# A nanobody against ParE, one side chain at a time

The starting design was a nanobody (VHH) modelled with its CDR1 and CDR3 loops against a mostly helical face of ParE, a plasmid stabilization system protein from Alphaproteobacteria. Every structure and outcome here came from prediction, and no affinity was measured.

Target sequence: MLPVRLSPRTLADRDRLFAFLVEMSPQVADRAMAVLQDALGDIGKFPRLGRPGPPGYRRLVVRFGQGGYEVRYRIVPDAVLVTRIFHTREDR

Starting nanobody: QVQLVESGGGLVQAGDSLRLSCAASGRTSSMLIDGWFRQALGKEREFVAVISWSDGSTYYTDSVKGRFTISRDNAKNTVYLQMNSLKPEDTAVYYCARGFPLLISDIFSESSASYWGQGTQVTVSS

Computed backbone of the complex, before any changes:
Amino acid sequence: MLPVRLSPRTLADRDRLFAFLVEMSPQVADRAMAVLQDALGDIGKFPRLGRPGPPGYRRLVVRFGQGGYEVRYRIVPDAVLVTRIFHTREDR
Amino acid sequence: QVQLVESGGGLVQAGDSLRLSCAASGRTSSMLIDGWFRQALGKEREFVAVISWSDGSTYYTDSVKGRFTISRDNAKNTVYLQMNSLKPEDTAVYYCARGFPLLISDIFSESSASYWGQGTQVTVSS
Repeated sequence: MLPVRLSPRTLADRDRLFAFLVEMSPQVADRAMAVLQDALGDIGKFPRLGRPGPPGYRRLVVRFGQGGYEVRYRIVPDAVLVTRIFHTREDR
Repeated sequence: QVQLVESGGGLVQAGDSLRLSCAASGRTSSMLIDGWFRQALGKEREFVAVISWSDGSTYYTDSVKGRFTISRDNAKNTVYLQMNSLKPEDTAVYYCARGFPLLISDIFSESSASYWGQGTQVTVSS
């Protein structure tokens, strides 16, 4: 199991996603964030779980409702570094 | 938009008590955590206490255990920090924070916080 770390951009992504979700429904926000928490735990346990993406990092698609989230991360010597989290309907 | 407004700071003598309040606006969810950080002059902001919205679990930094109590009133969307047996070393600006952490390992760090209050000064004279 590797520790998972969040980049500054990922913290900004978190805040943007939460702000959107909670305005729609606090219950939806709770479920979405729980699903993301579980996904982050999974890549700590299984760093190669996500598919290879652009050179140097991986992506894990997490389904939720009618869409989902994409977690982009790198495997570094001592950690899994999450670099971005997107909703699947966002332009990247 | 969440706004956090602290109150209850002031100047007191060593051994006194103070109760800080943090009134929050906006919607709540069970995945939230609320907490207090403090920053003494010339130092980095440090964790003081946190309370989980979901089950009421609390955690404190070692230097305040047994003296400070964090609590919340869910109906008022308000978090409190009861500070007893105050020491000059507790002098700091106290910040209320609300977070939605993606990692359990981050609940004690500034990175877990999404919203911050303006801060309230607590000064403890000897």

Residues are numbered sequentially along each chain, without an antibody numbering scheme. CDR1 gathered around target D30, which formed hydrogen bonds with binder S29, S30 and M31, while binder R27 reached target E23 and P26. CDR3 supplied most of the nonpolar contact: F100 lay against target F18 and M33, and L102 and L103 covered a patch around target L6 and L40. Further along the loop, the backbones of S111 and A113 hydrogen-bonded to target R14, and S114 bonded to target D15.

Each trial made substitutions in the incumbent, the best nanobody up to that point.

## CDR1 and the adjoining CDR3 proline

Trial 1 combined S30K with P101E and scored far below the starting design. Binder S30 had held target D30 through both backbone and side chain, and the backbone of P101 had bonded to target Q37. The variant could not be placed reliably, so there were no new contacts to read. Lysine may have crowded CDR1, or losing the proline may have loosened CDR3, but the pairing left the two effects unresolved.

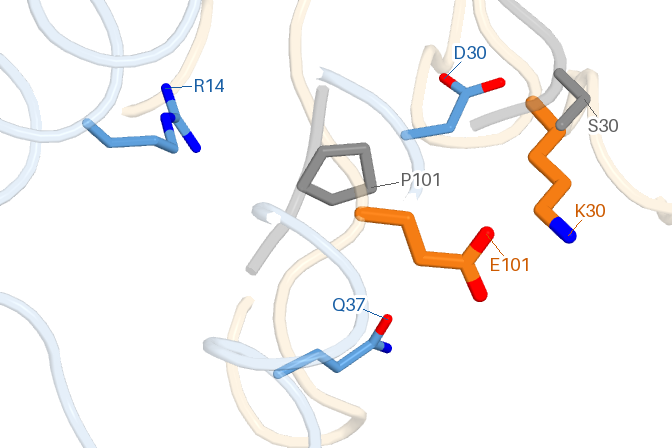
S30K and P101E near target R14, D30 and Q37, with old side chains in gray, new ones in orange and target residues in blue. Dashes in these pictures mark polar contacts in a single prediction; the text counts only contacts that most of the models share.

In trial 2, R27K scored about level with the starting design, which remained the incumbent. The arginine had hydrogen-bonded to the backbone of target E23 and rested on P26. Lysine instead formed a salt bridge with target E23 and leaned on V22, while binder F100 picked up target R14 and D15. One set of contacts apparently compensated for the other.

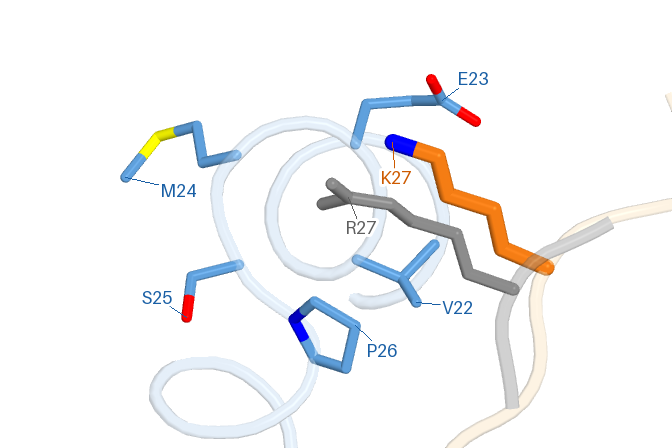
R27K beside the target stretch from V22 to P26.

S29N, in trial 3, was expected to give a weaker binder. The serine had hydrogen-bonded to target D30, and with asparagine no dependable binding pose emerged. An amide can also donate hydrogen bonds, so its extra bulk or different geometry seemed a likelier difficulty than its polarity.

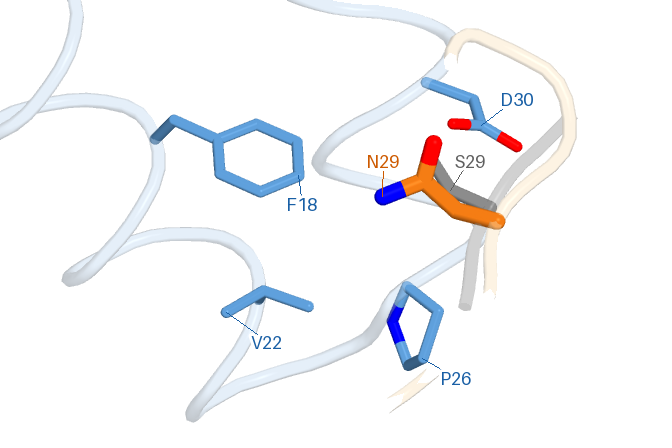
S29N with target F18, V22, P26 and D30.

## CDR3 along the target's strand and helices

Trial 4 introduced L102K, which scored far below the incumbent. The leucine had nestled among target L6, R14, M33 and L40, whereas the lysine variant had no well-defined placement. In the old pose, a positive charge would have sat among nonpolar side chains and beside an arginine, probably giving up water with little in return.

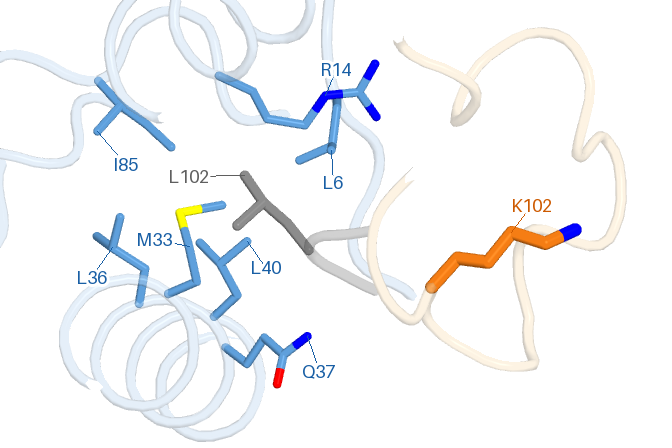
L102K laid onto the earlier design's pose, among target L6, R14, M33, L36 and L40.

With L103Y in trial 5, the nanobody was expected to be a much weaker binder. L103 had touched V4 and L6 on the target's strand and L40 on a helix. The tyrosine variant could not be positioned with confidence, and its broad ring may have fitted poorly on a surface that accommodated a branched aliphatic chain.

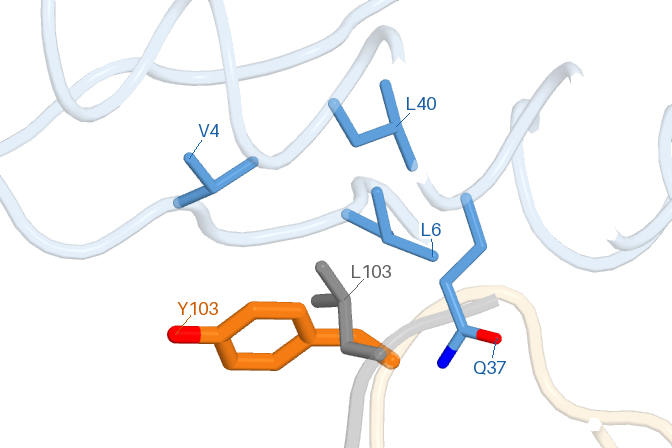
L103Y with target V4, L6, Q37 and L40.

Trial 6 paired P101E with D106Y and scored far below the incumbent. The proline had provided the backbone bond to target Q37, while D106 had only grazed target L6. The new complex was too uncertain to interpret. Suspicion fell on P101E because it was shared with trial 1, although it was never tested alone.

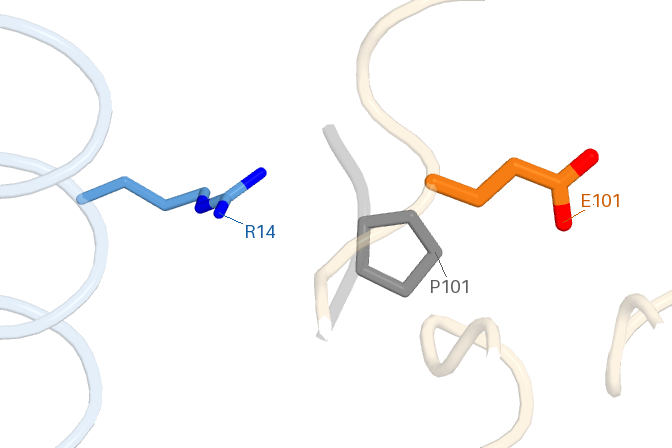
P101E shown with target R14.

Y115L, in trial 7, made essentially no difference to the prediction and was not kept. The tyrosine had merely brushed target A19, and leucine made no lasting contact with the target. That suggested a peripheral position with little to lose.

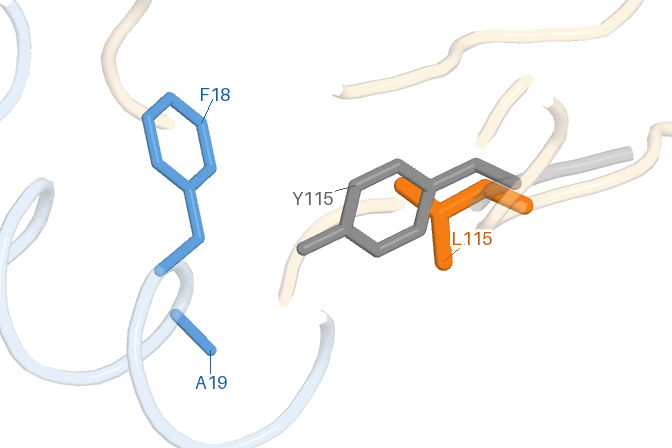
Y115L near target F18 and A19.

Trial 8 made the substitution F108G, which scored above the starting design and became the incumbent. Neither phenylalanine nor glycine had a persistent contact with the target. Elsewhere, target F18 lost its contact with binder L32 and gained one with L102. Removing the ring may have let CDR3 settle differently, but the contacts did not really explain the gain.

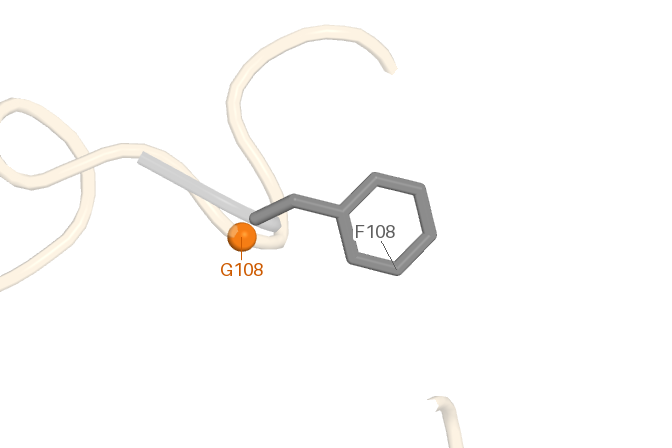
F108G, with no target residue close enough to be drawn.

On that background, trial 9 combined F100L and L102Q, and the result was expected to be a far weaker binder. In the incumbent, F100 lay against target F18, V22 and M33, and L102 against target L6, R14, F18 and L40. No trustworthy pose was found for the variant. Shrinking one side chain and making the other polar could each have undermined this nonpolar contact.

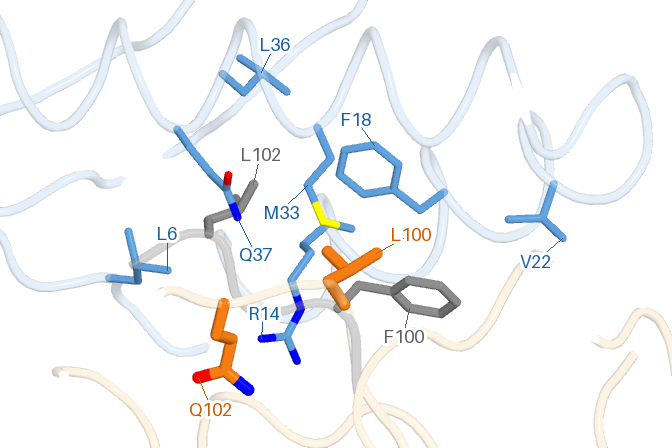
F100L and L102Q laid onto the earlier design's pose, with target L6, R14, F18, V22 and M33.

Trial 10 tested L102N alone, and it scored far below the incumbent. The leucine's contacts with target L6, R14, F18 and L40 gave way to an uncertain placement. Asparagine is uncharged and close to leucine in size, so the comparison with lysine suggested that polarity was costly here even without a charge.

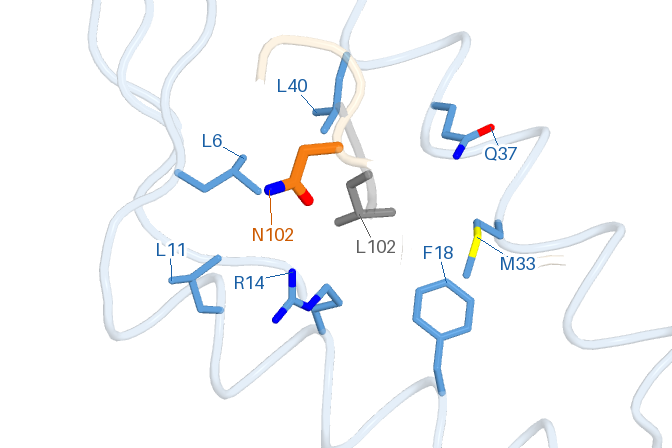
L102N superposed on the earlier design's pose, with target L6, R14, F18, M33 and L40.

In trial 11, S111G produced what was expected to be a much weaker binder. Glycine kept the backbone hydrogen bond to target R14 but lost the serine's contact with target L11. Binder F100 also lost target M33 and L102 lost target F18, although R27 gained a bond to the backbone of target V22. These changes looked modest for so large a drop, and added flexibility at a residue holding target R14 may have contributed.

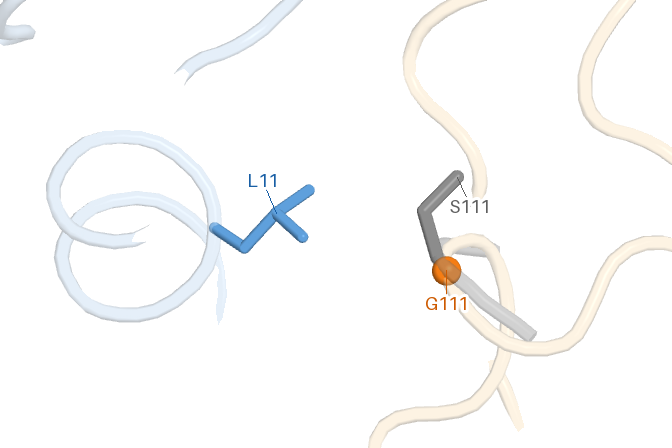
S111G beside target L11.

## Around target P26, D30 and M33

Trial 12 brought in R27L and T28F together and scored below the incumbent. Leucine touched target V22 but gave up the arginine's bond to the target E23 backbone and its contact with P26. T28 had only skimmed target P26, and phenylalanine did little more against V22 and P26. Binder S29 also lost target P26, and M31 lost its backbone bond to target D30. The added nonpolar surface apparently did not repay the lost hydrogen bonds.

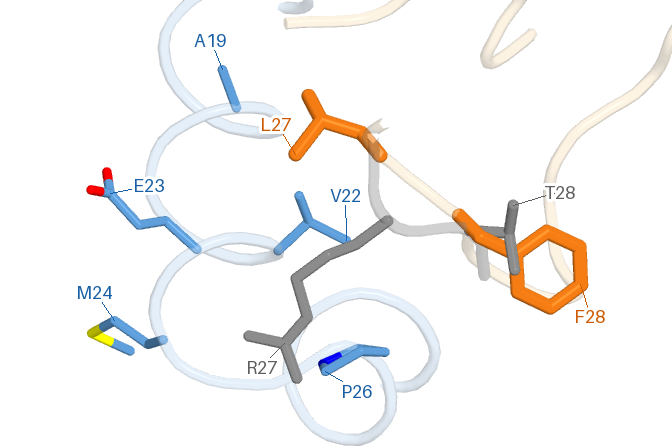
R27L and T28F with target A19, V22, E23, M24 and P26.

A weaker binder was the expectation for M31L in trial 13. Methionine had contacted target D30, M33 and A34, and its backbone had bonded to D30. Leucine still touched target D30 and M33 but lost A34 and the hydrogen bond. Neighbouring contacts shifted too, with target F18 meeting binder S29 and L32 in place of L102. The branched side chain may have altered how CDR1 sat against the helix.

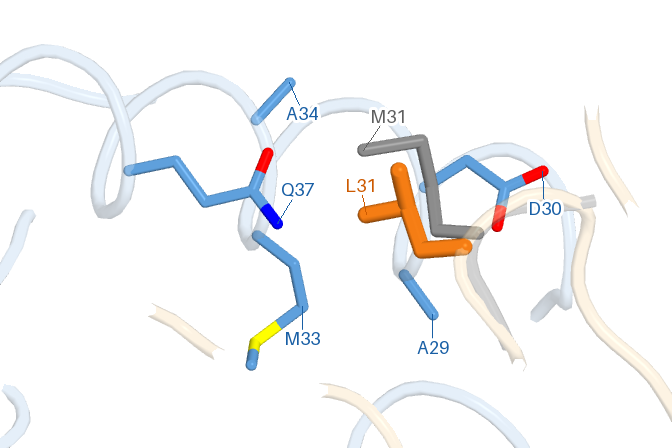
M31L against target A29, D30, M33, A34 and Q37.

Trial 14, L102Y, scored far below the incumbent. Leucine had fitted between target L6, R14, F18 and L40, and the tyrosine variant yielded no convincing arrangement. Tyrosine adds both bulk and a hydroxyl. Since every replacement tried here carried a polar group, the results pointed to a nonpolar site without establishing its size limit.

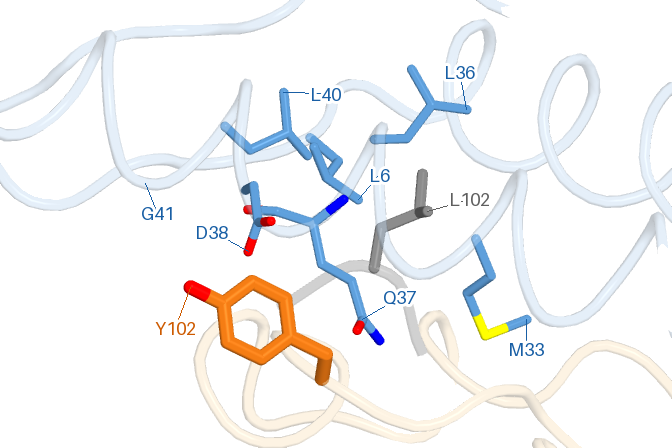
L102Y laid onto the earlier design's pose, with target L6, M33, L36, Q37 and L40.

S29D followed in trial 15 and was expected to make a far weaker binder. In the incumbent, the serine touched target P26 and hydrogen-bonded to D30. The variant's pose was unresolved, but aspartate in the same spot would have faced another carboxylate. Repulsion on top of extra bulk could explain why it fared worse than asparagine had.

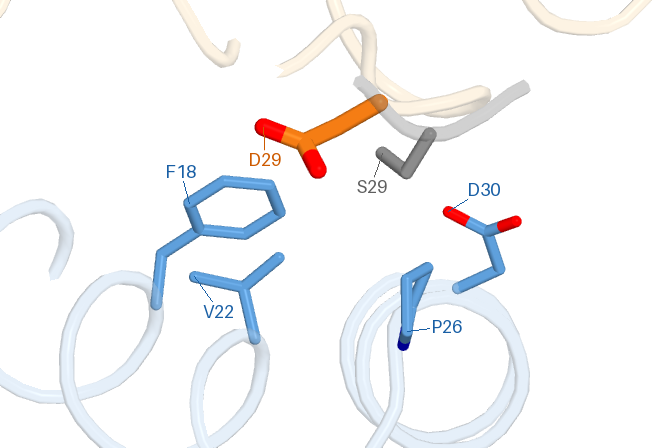
S29D with target F18, V22, P26 and D30.

In trial 16, S30A scored about the same as the incumbent and was not carried forward. Alanine lost the side-chain hydrogen bond to target D30 but preserved the backbone one, and binder L102 lost its contact with target F18. The hydroxyl therefore appeared dispensable while the backbone stayed in place.

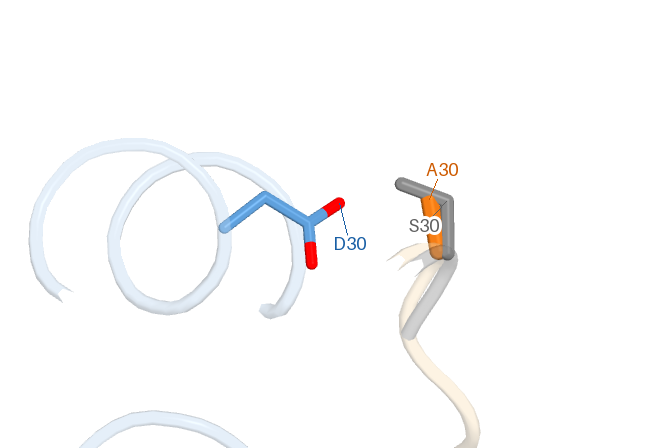
S30A beside target D30.

Trial 17 combined S29A with D106E, scored above the incumbent and replaced it. Alanine stayed against target P26 but could no longer bond to D30. At binder position 106, where aspartate had scarcely reached target L6, the longer glutamate lay against it and formed a salt bridge with target R14. Binder R27 added a backbone bond to target E23, M31 exchanged packing against target D30 for F18 and V22, and L102 lost target F18. The salt bridge was an attractive explanation, but neither substitution was tested alone, so the gain belonged to the pair.

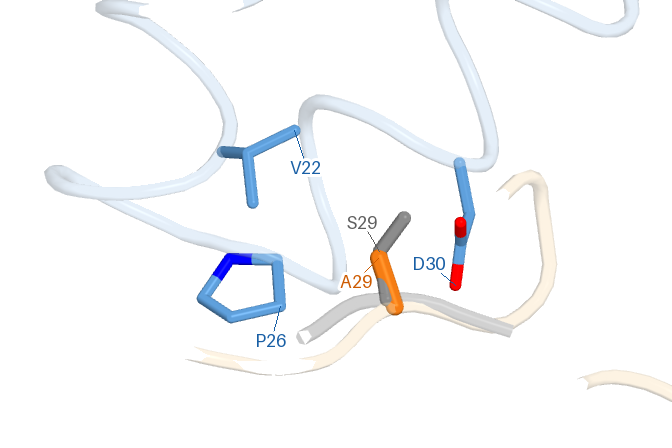
S29A with target V22, P26 and D30.

## CDR3 beside target R14 and L6

Trial 18 added S112G, giving a design that was expected to be a stronger binder and became the incumbent. Serine and glycine alike made only glancing contact with target R14. Binder M31 regained its packing against target D30 while losing target V22 and A29, and F100 lost target M33. These exchanges offered no clear reason for the gain, though glycine may have eased the backbone conformation.

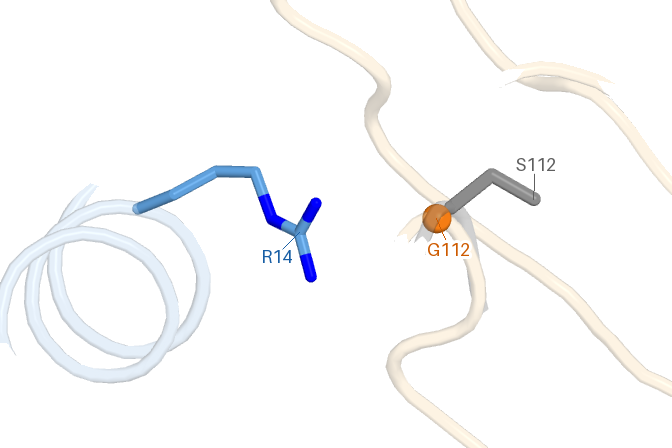
S112G beside target R14.

In trial 19, L103F scored far below the incumbent. Phenylalanine touched the same target residues as leucine, V4, L6 and L40, so the contacts alone did not account for the loss. Together with L103Y, it suggested that the aromatic ring itself fitted poorly, with or without a hydroxyl.

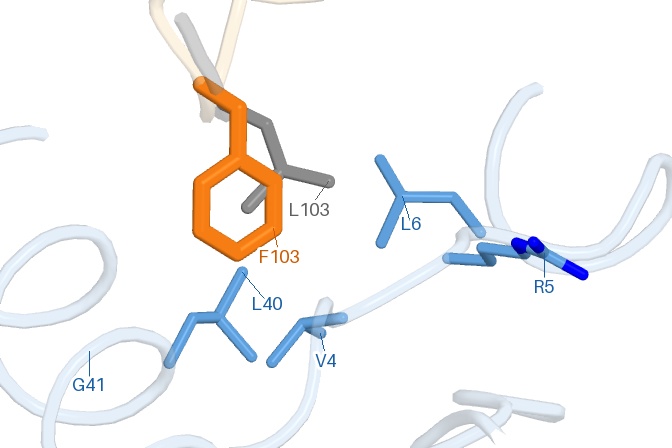
L103F with target V4, R5, L6, L40 and G41.

## The whole interface

The best design was the one from trial 18, carrying S29A, D106E, F108G and S112G. It scored far above the starting nanobody, and its interface was predicted with confidence.

Final nanobody: QVQLVESGGGLVQAGDSLRLSCAASGRTASMLIDGWFRQALGKEREFVAVISWSDGSTYYTDSVKGRFTISRDNAKNTVYLQMNSLKPEDTAVYYCARGFPLLISEIGSESGASYWGQGTQVTVSS

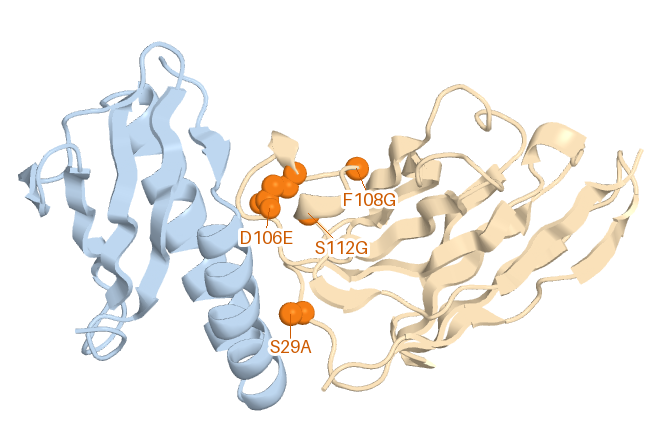
The final complex, with the target in pale blue, the binder in pale orange and the side chains that differ from the start as orange spheres.

The predictions favored a nonpolar CDR3 centre, with leucine at binder position 102 against target L6, M33, L36 and L40, and leucine at 103 against target V4, L6 and L40. Polar or charged groups at 102 and aromatic rings at 103 were the clearest things to avoid. Binder F100 against target F18 and P101 at target Q37 also looked worth retaining, though each was changed only alongside another substitution.

In CDR1, they favored keeping the backbones of positions 30 and 31 bonded to target D30, with serine or alanine at 30 and methionine over leucine at 31. Binder position 29 appeared to need a small side chain, with asparagine and especially aspartate disfavored. Arginine or lysine served at 27, near target E23.

Around target R14, the predictions favored serine over glycine at binder position 111 and, in combination with alanine at 29, a glutamate at 106 long enough to form a salt bridge. Glycine was favored at binder positions 108 and 112, where the original side chains had made little or no contact with the target.